The site on invasion protein IagB from Burkholderiaceae poses a problem of mixed chemistry. Aromatic and aliphatic side chains lie among charged and polar groups on several helices and loops, so a binder has to cover greasy surface without stranding groups that need hydrogen bonds. The variants of a 69-residue minibinder are ranked here against that site. All structures and outcomes are predictions of a structural model, plausible but untested by experiment.

Target sequence: MRPSLRATVVASLTAAAVTTNAPAFADCFDDAATYHHVNADVLRAIAWEESNNRADARRTNTNGSVDYGLMQINSVHLDTLARFGIGTEDLMVACKSVYIAAWHLQRQMAKYGNTWAAIGAYHSATPALRDAYASRIAVKLNALKDAREAKQSRR

Starting binder: MEKHLSFRTAIKLLALSNYLPEEVFEELLRRVEGASQAAAQAHIRRAARENGGVRPPYRNSGDDSSSDD

Co-folded model of the target and the binder:
Amino acid sequence: MRPSLRATVVASLTAAAVTTNAPAFADCFDDAATYHHVNADVLRAIAWEESNNRADARRTNTNGSVDYGLMQINSVHLDTLARFGIGTEDLMVACKSVYIAAWHLQRQMAKYGNTWAAIGAYHSATPALRDAYASRIAVKLNALKDAREAKQSRR
Amino acid sequence: MEKHLSFRTAIKLLALSNYLPEEVFEELLRRVEGASQAAAQAHIRRAARENGGVRPPYRNSGDDSSSDD
């Protein structure tokens, strides 16, 4: 019985999983952020917070609304988005979801300024929920920065 | 006209909602809601031109970009 062979296979599968997820939509965060004048890492942190980076995520909330896709865009916005020609199928495509989320974040920044309140307002205008969300995004932003710095220091 | 806008055209419209005065944007939406794809693109281009050349920044796509820059 060779337990060491199974450990090697596990390591290989982990590397393959990383390769299939991260590169697929990494450019979309930068492109959408530039397009809407928002921070790309904030968009990355929102994707991580909302769906754990899963473009096929779908969640029914207790009030009956649905959150769609990578950026978990709520069904309350569907009537407005339909006026732009955007439907639920677009929200389930990773890069399309990022562009719509960047637009939504920019609207919050126009309202609250370039502030943590604007980031929290992506989730909720209710101050307690808004500020709690902003804190969760800040934690993920720091983790993204730490991961990037650790990668650079390995040189 | 059922679903008449490509996603690329839809994101141009989304971007203009952040840059155009509210009254101008609502008029644009009204014109686009009943229009063909080609007419909608023409309305979007016209609204951007008539309002100081406002365009979504960093437009570099190859889909329909050359005339809508």

Each mutant is made from, and compared with, the template, meaning the best design so far.

## R59L

Binder loop residue R59 only grazes target Y35. Replacing it with leucine is predicted to be harmless but no improvement, so the template stays. The mutant cannot be placed reliably, and its contacts are unknown.

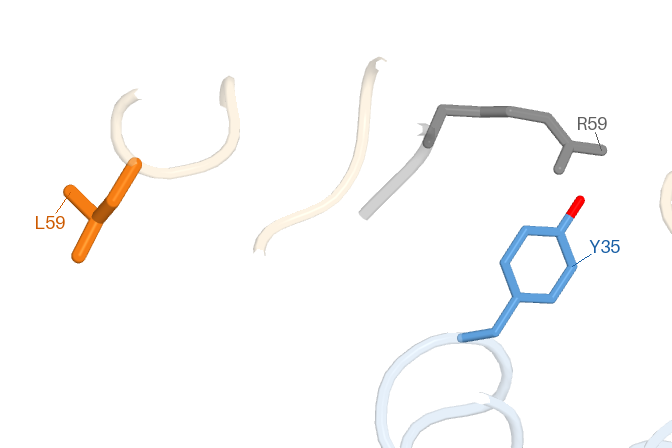
R59L overlaid on the template's pose near target Y35, with the old side chain gray, the new one orange and the target blue. Here and below, any dashes link polar atoms that lie close in one sampled model; a bond that most other predictions lack is treated as absent in the text.

## A10K

A10, in the binder's first helix, rests against target I86. Lysine is favored by the calculation and joins the template. It reaches across target F84, G85 and I86 and hydrogen-bonds to the G85 backbone, probably pairing a nonpolar stem with a well-placed amine. The pose also shifts, bringing binder K12 to target Y35 and binder R55 to target H37.

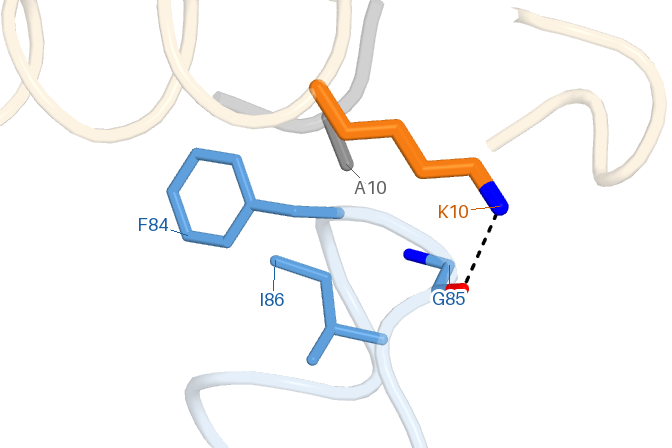
A10K with target F84, G85 and I86.

## N18W

Binder N18 hydrogen-bonds to both backbone and side chain of target W103 and touches Q106 and R107. With tryptophan, the modelled interaction gets weaker. No dependable pose emerges, but a bulky indole is unlikely to reproduce the small amide's bonds.

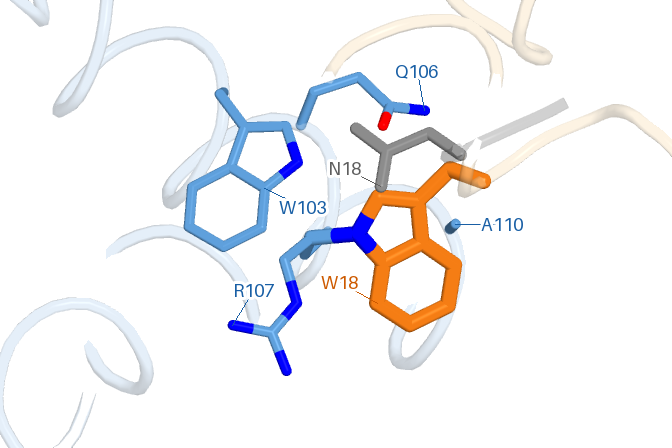
N18W with target W103, Q106, R107 and A110.

## L14F

L14 of the binder's first helix nestles among target L81, F84, I86 and W103, and its backbone hydrogen-bonds to W103. Phenylalanine is predicted to destabilize the complex severely. The resulting pose is uncertain; the rigid ring may be too large for a space that fits leucine.

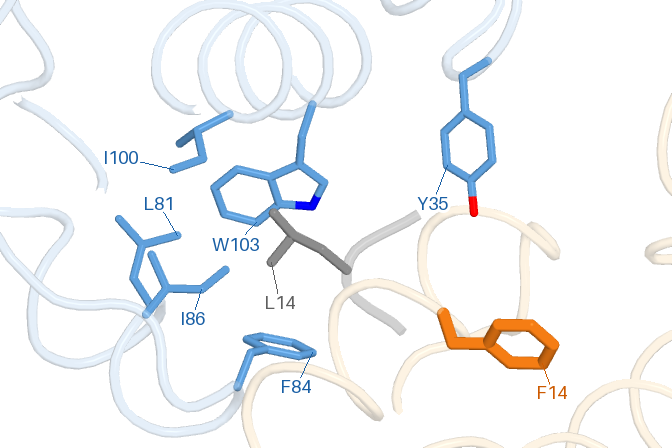
L14F overlaid on the template's pose, with target residues including L81, F84, I86 and W103.

## F7H/A15I

In the same binder helix, F7 contacts target I86, D90, K96 and I100, while A15 meets target Y35. The double replacement is strongly disfavored by the calculation and yields no trustworthy pose. Histidine may be too polar, or isoleucine too bulky, but their effects cannot be separated.

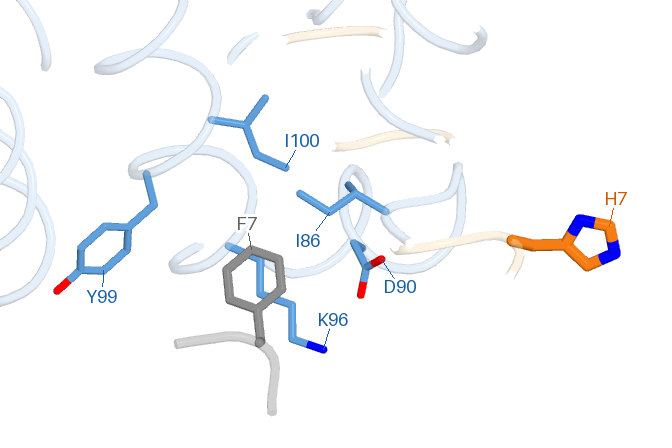
F7H overlaid on the template's pose, with target I86, D90, K96, Y99 and I100.

## G53Y

Binder loop residue G53 has no lasting contact with the target. Tyrosine here is predicted to boost binding greatly and is carried forward. It makes no consistent contact either, but the pose shifts: binder Y58 meets target Y35 and Y99, and the binder's R59 backbone hydrogen-bonds to Y99. The contacts of binder K12 with target Y35 and binder R55 with target H37 drop away. The benefit may be indirect, with the loss of flexible glycine restricting the loop's shape.

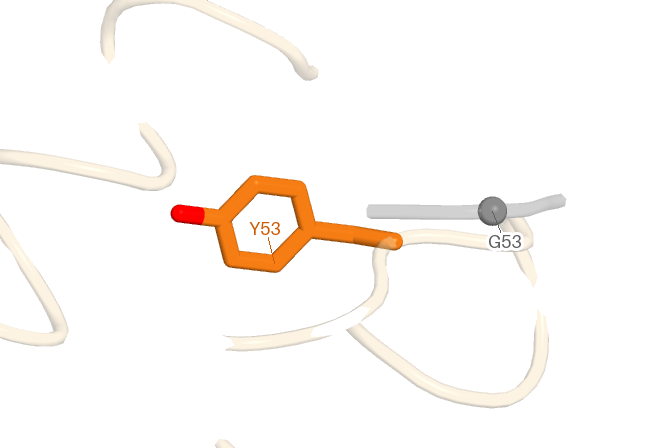
G53Y, with the old binder overlaid on the new pose and no target residue near enough to draw.

## R55F

R55, in the same binder loop, now lies against target Y35. Phenylalanine is predicted to be helpful and is kept. Its ring only brushes Y35, so the contacts do not explain the gain.

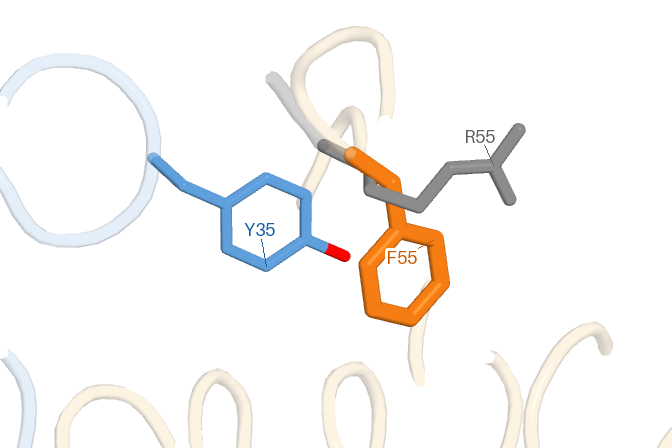
R55F with target Y35.

## L14Y

Binder L14 still sits among target F84, I86 and W103. The modelled interaction gets much weaker with tyrosine, and the pose is unresolved. Together with L14F, this suggests that the space cannot accommodate an aromatic ring.

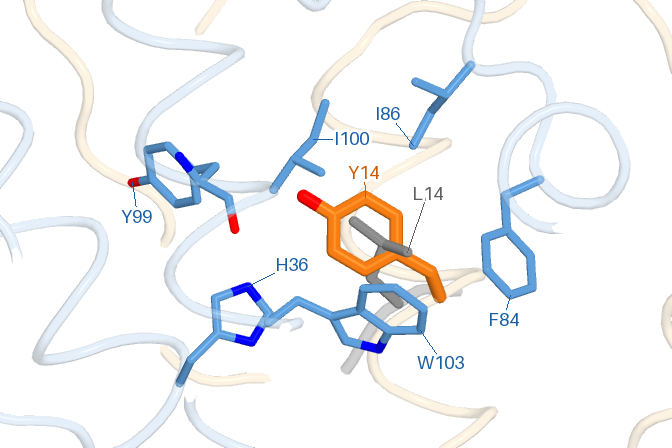
L14Y with target residues including F84, I86 and W103.

## K12F

K12, on the binder's first helix, makes only glancing contact with target Y35. Phenylalanine is predicted to be very harmful. The new ring does settle against Y35, so that contact fails to account for the loss; removing a helix-friendly surface charge may matter.

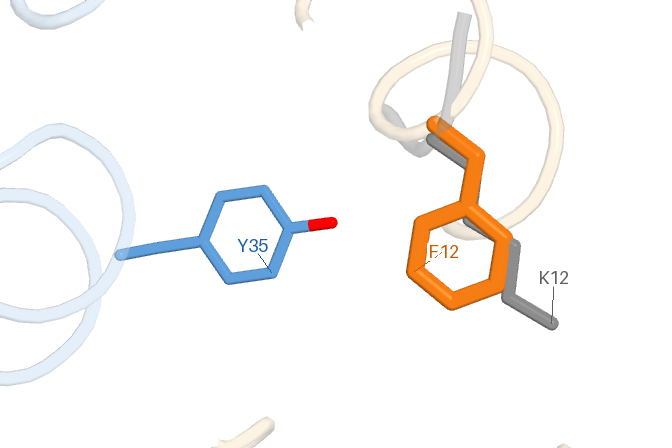
K12F with target Y35.

## F7W

Binder F7 now touches target D90, K96, Y99 and I100. Tryptophan leaves the modelled interaction about the same and is not adopted. It trades target Y99 for I86, while binder M1 loses target F84 and G85. This position seems to have room for a larger ring without profiting from it.

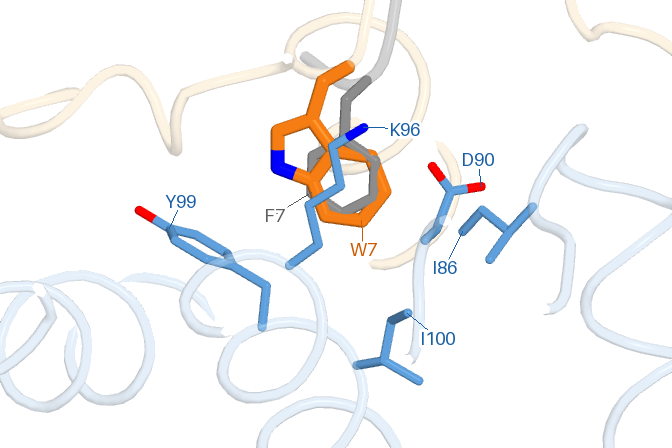
F7W with target I86, D90, K96, Y99 and I100.

## I11Q

I11, in the binder's first helix, lies against target Y35 and Y99. Glutamine is predicted to stabilize the complex and enters the template. It keeps both contacts and adds a hydrogen bond to target H36, which isoleucine cannot form and which probably contributes to the gain. Binder K10 also gains contact with target F84 and binder P56 with target T34, while binder Y53 hydrogen-bonds to target H37.

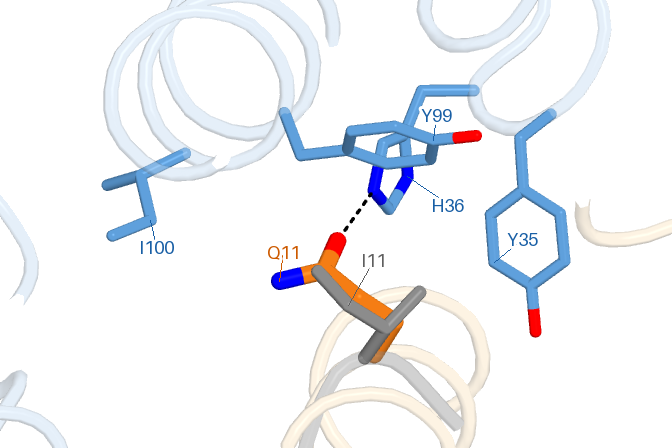
I11Q with target Y35, H36, Y99 and I100.

## N18F

In this template, binder N18 bonds to the backbone of target W103 and touches Q106. Phenylalanine is predicted to diminish binding. It contacts target Q106 and A110 but loses the hydrogen bond, and the contacts just gained by binder K10, Y53 and P56 disappear. As with N18W, aromatic bulk seems a poor substitute for the amide.

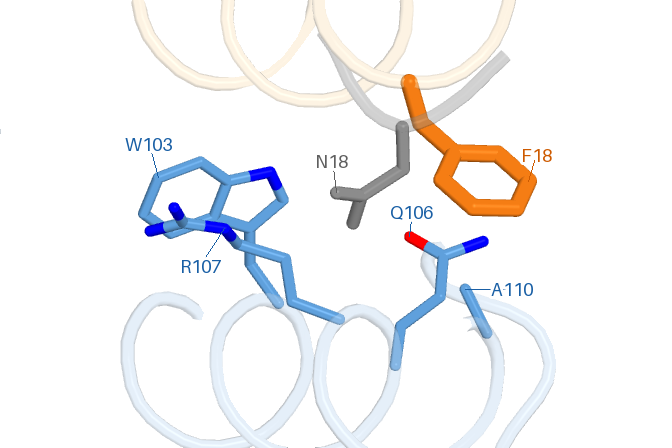
N18F with target W103, Q106, R107 and A110.

## L13G

Binder L13 leans on target F84. The calculation strongly disfavors glycine and gives no reliable pose. Removing the side chain probably uncovers part of F84, and glycine may also loosen the binder's first helix.

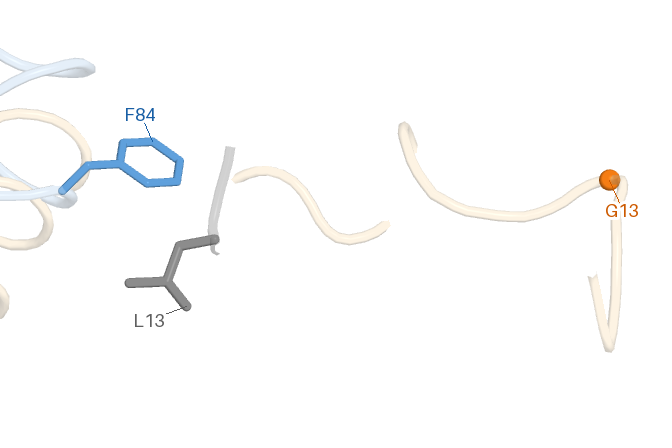
L13G overlaid on the template's pose, with target F84.

## Y53T

Binder Y53 hydrogen-bonds to target H37. Threonine is predicted to diminish binding sharply. It finds no steady partner, binder Y58 leaves target Y35, and binder N18 loses its bond to target W103. Since tyrosine outranks both glycine and threonine, its long aromatic side chain probably matters beyond simply removing glycine's flexibility.

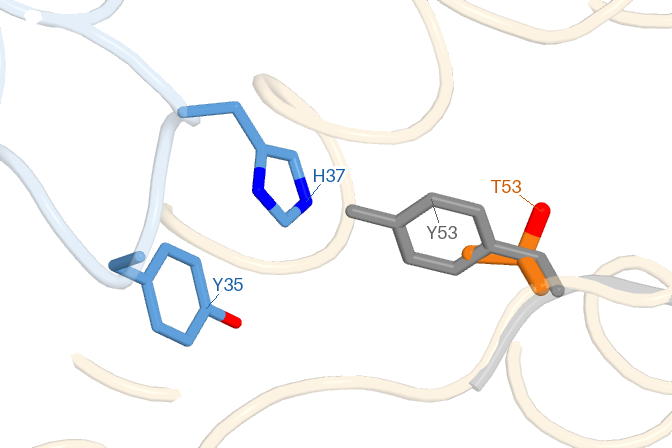
Y53T with target Y35 and H37.

## E2L

E2, near the binder's N terminus, has no persistent target contact. Predicted binding is essentially unchanged with leucine, and the template keeps glutamate. Leucine reaches target F84, but a contact from a presumably mobile chain end may be worth little.

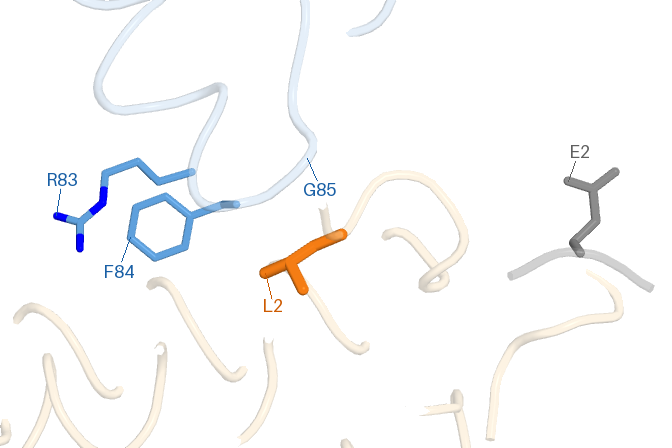
E2L, with the old binder overlaid on the new pose beside target R83, F84 and G85.

## L29M/N60Y

L29, in the binder's second helix, touches target R83, while binder loop residue N60 has no regular partner. The modelled interaction gets stronger, and both replacements are kept. Binder M29 spans target R83 and F84, and binder Y60 lies against target C95, K96 and Y99. Each plausibly buries more nonpolar surface, but neither can be credited alone.

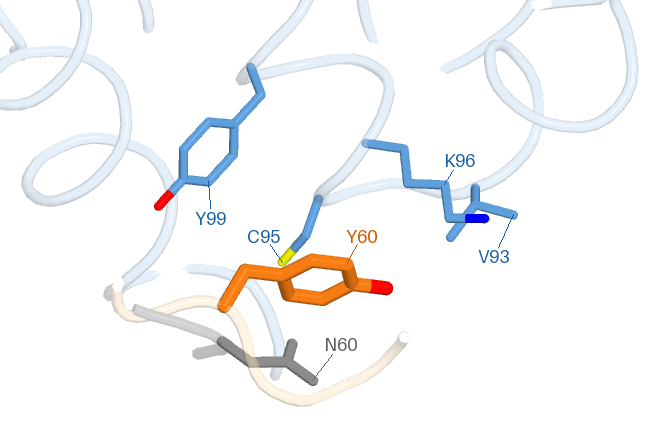
N60Y with target V93, C95, K96 and Y99.

## Y60M

Binder Y60 covers target C95, K96 and Y99. Methionine is neither favored nor disfavored by the calculation, so tyrosine stays. Methionine touches the same residues, and the backbone of binder R59 gains a hydrogen bond to target Y99. An aromatic ring appears unnecessary here.

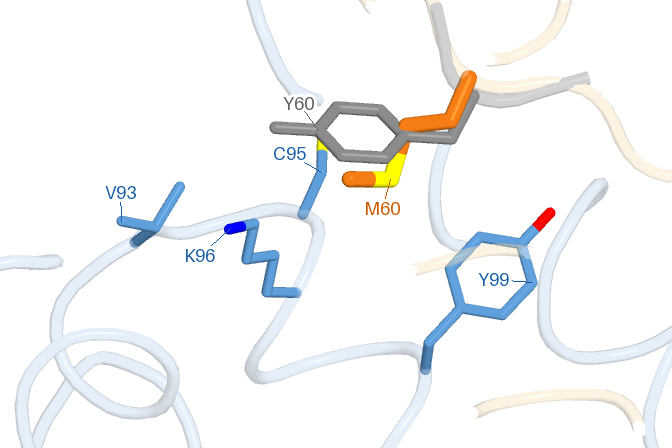
Y60M with target V93, C95, K96 and Y99.

## What the target wants from a binder

The best design carries A10K/I11Q/L29M/G53Y/R55F/N60Y. It is predicted to bind far better than the start, with a confidently modelled interface.

Final binder: MEKHLSFRTKQKLLALSNYLPEEVFEELMRRVEGASQAAAQAHIRRAARENGYVFPPYRYSGDDSSSDD

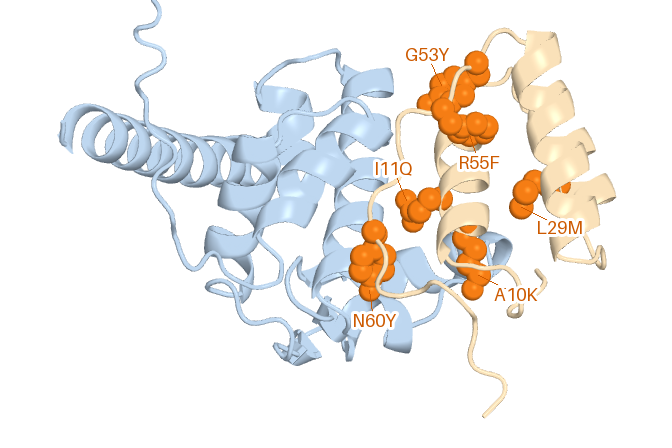
The whole final complex, with the target pale blue, the binder pale orange and side chains that differ from the start as orange spheres.

The predictions favor a first helix that covers target F84, I86 and W103, using leucines at binder positions 13 and 14. Phenylalanine or tryptophan suits position 7, beside target K96 and I100. In the modelled second helix, binder F25 and M29 also cover target F84, and binder E26 forms a salt bridge with target R83.

Around this nonpolar center, the predictions favor side chains that reach hydrogen-bond partners: binder K10 for the backbone of target G85, binder Q11 for target H36, and binder N18 for the backbone of target W103. In the binder's C-terminal loop, they favor tyrosine at 53 and phenylalanine at 55, and accept tyrosine or methionine at 60.

The calculation argues against aromatic rings at binder positions 14 and 18, phenylalanine at 12, glycine at 13, threonine at 53 and the F7H/A15I pair. An added nonpolar contact, as at positions 2 and 12, is not by itself enough to improve predicted binding.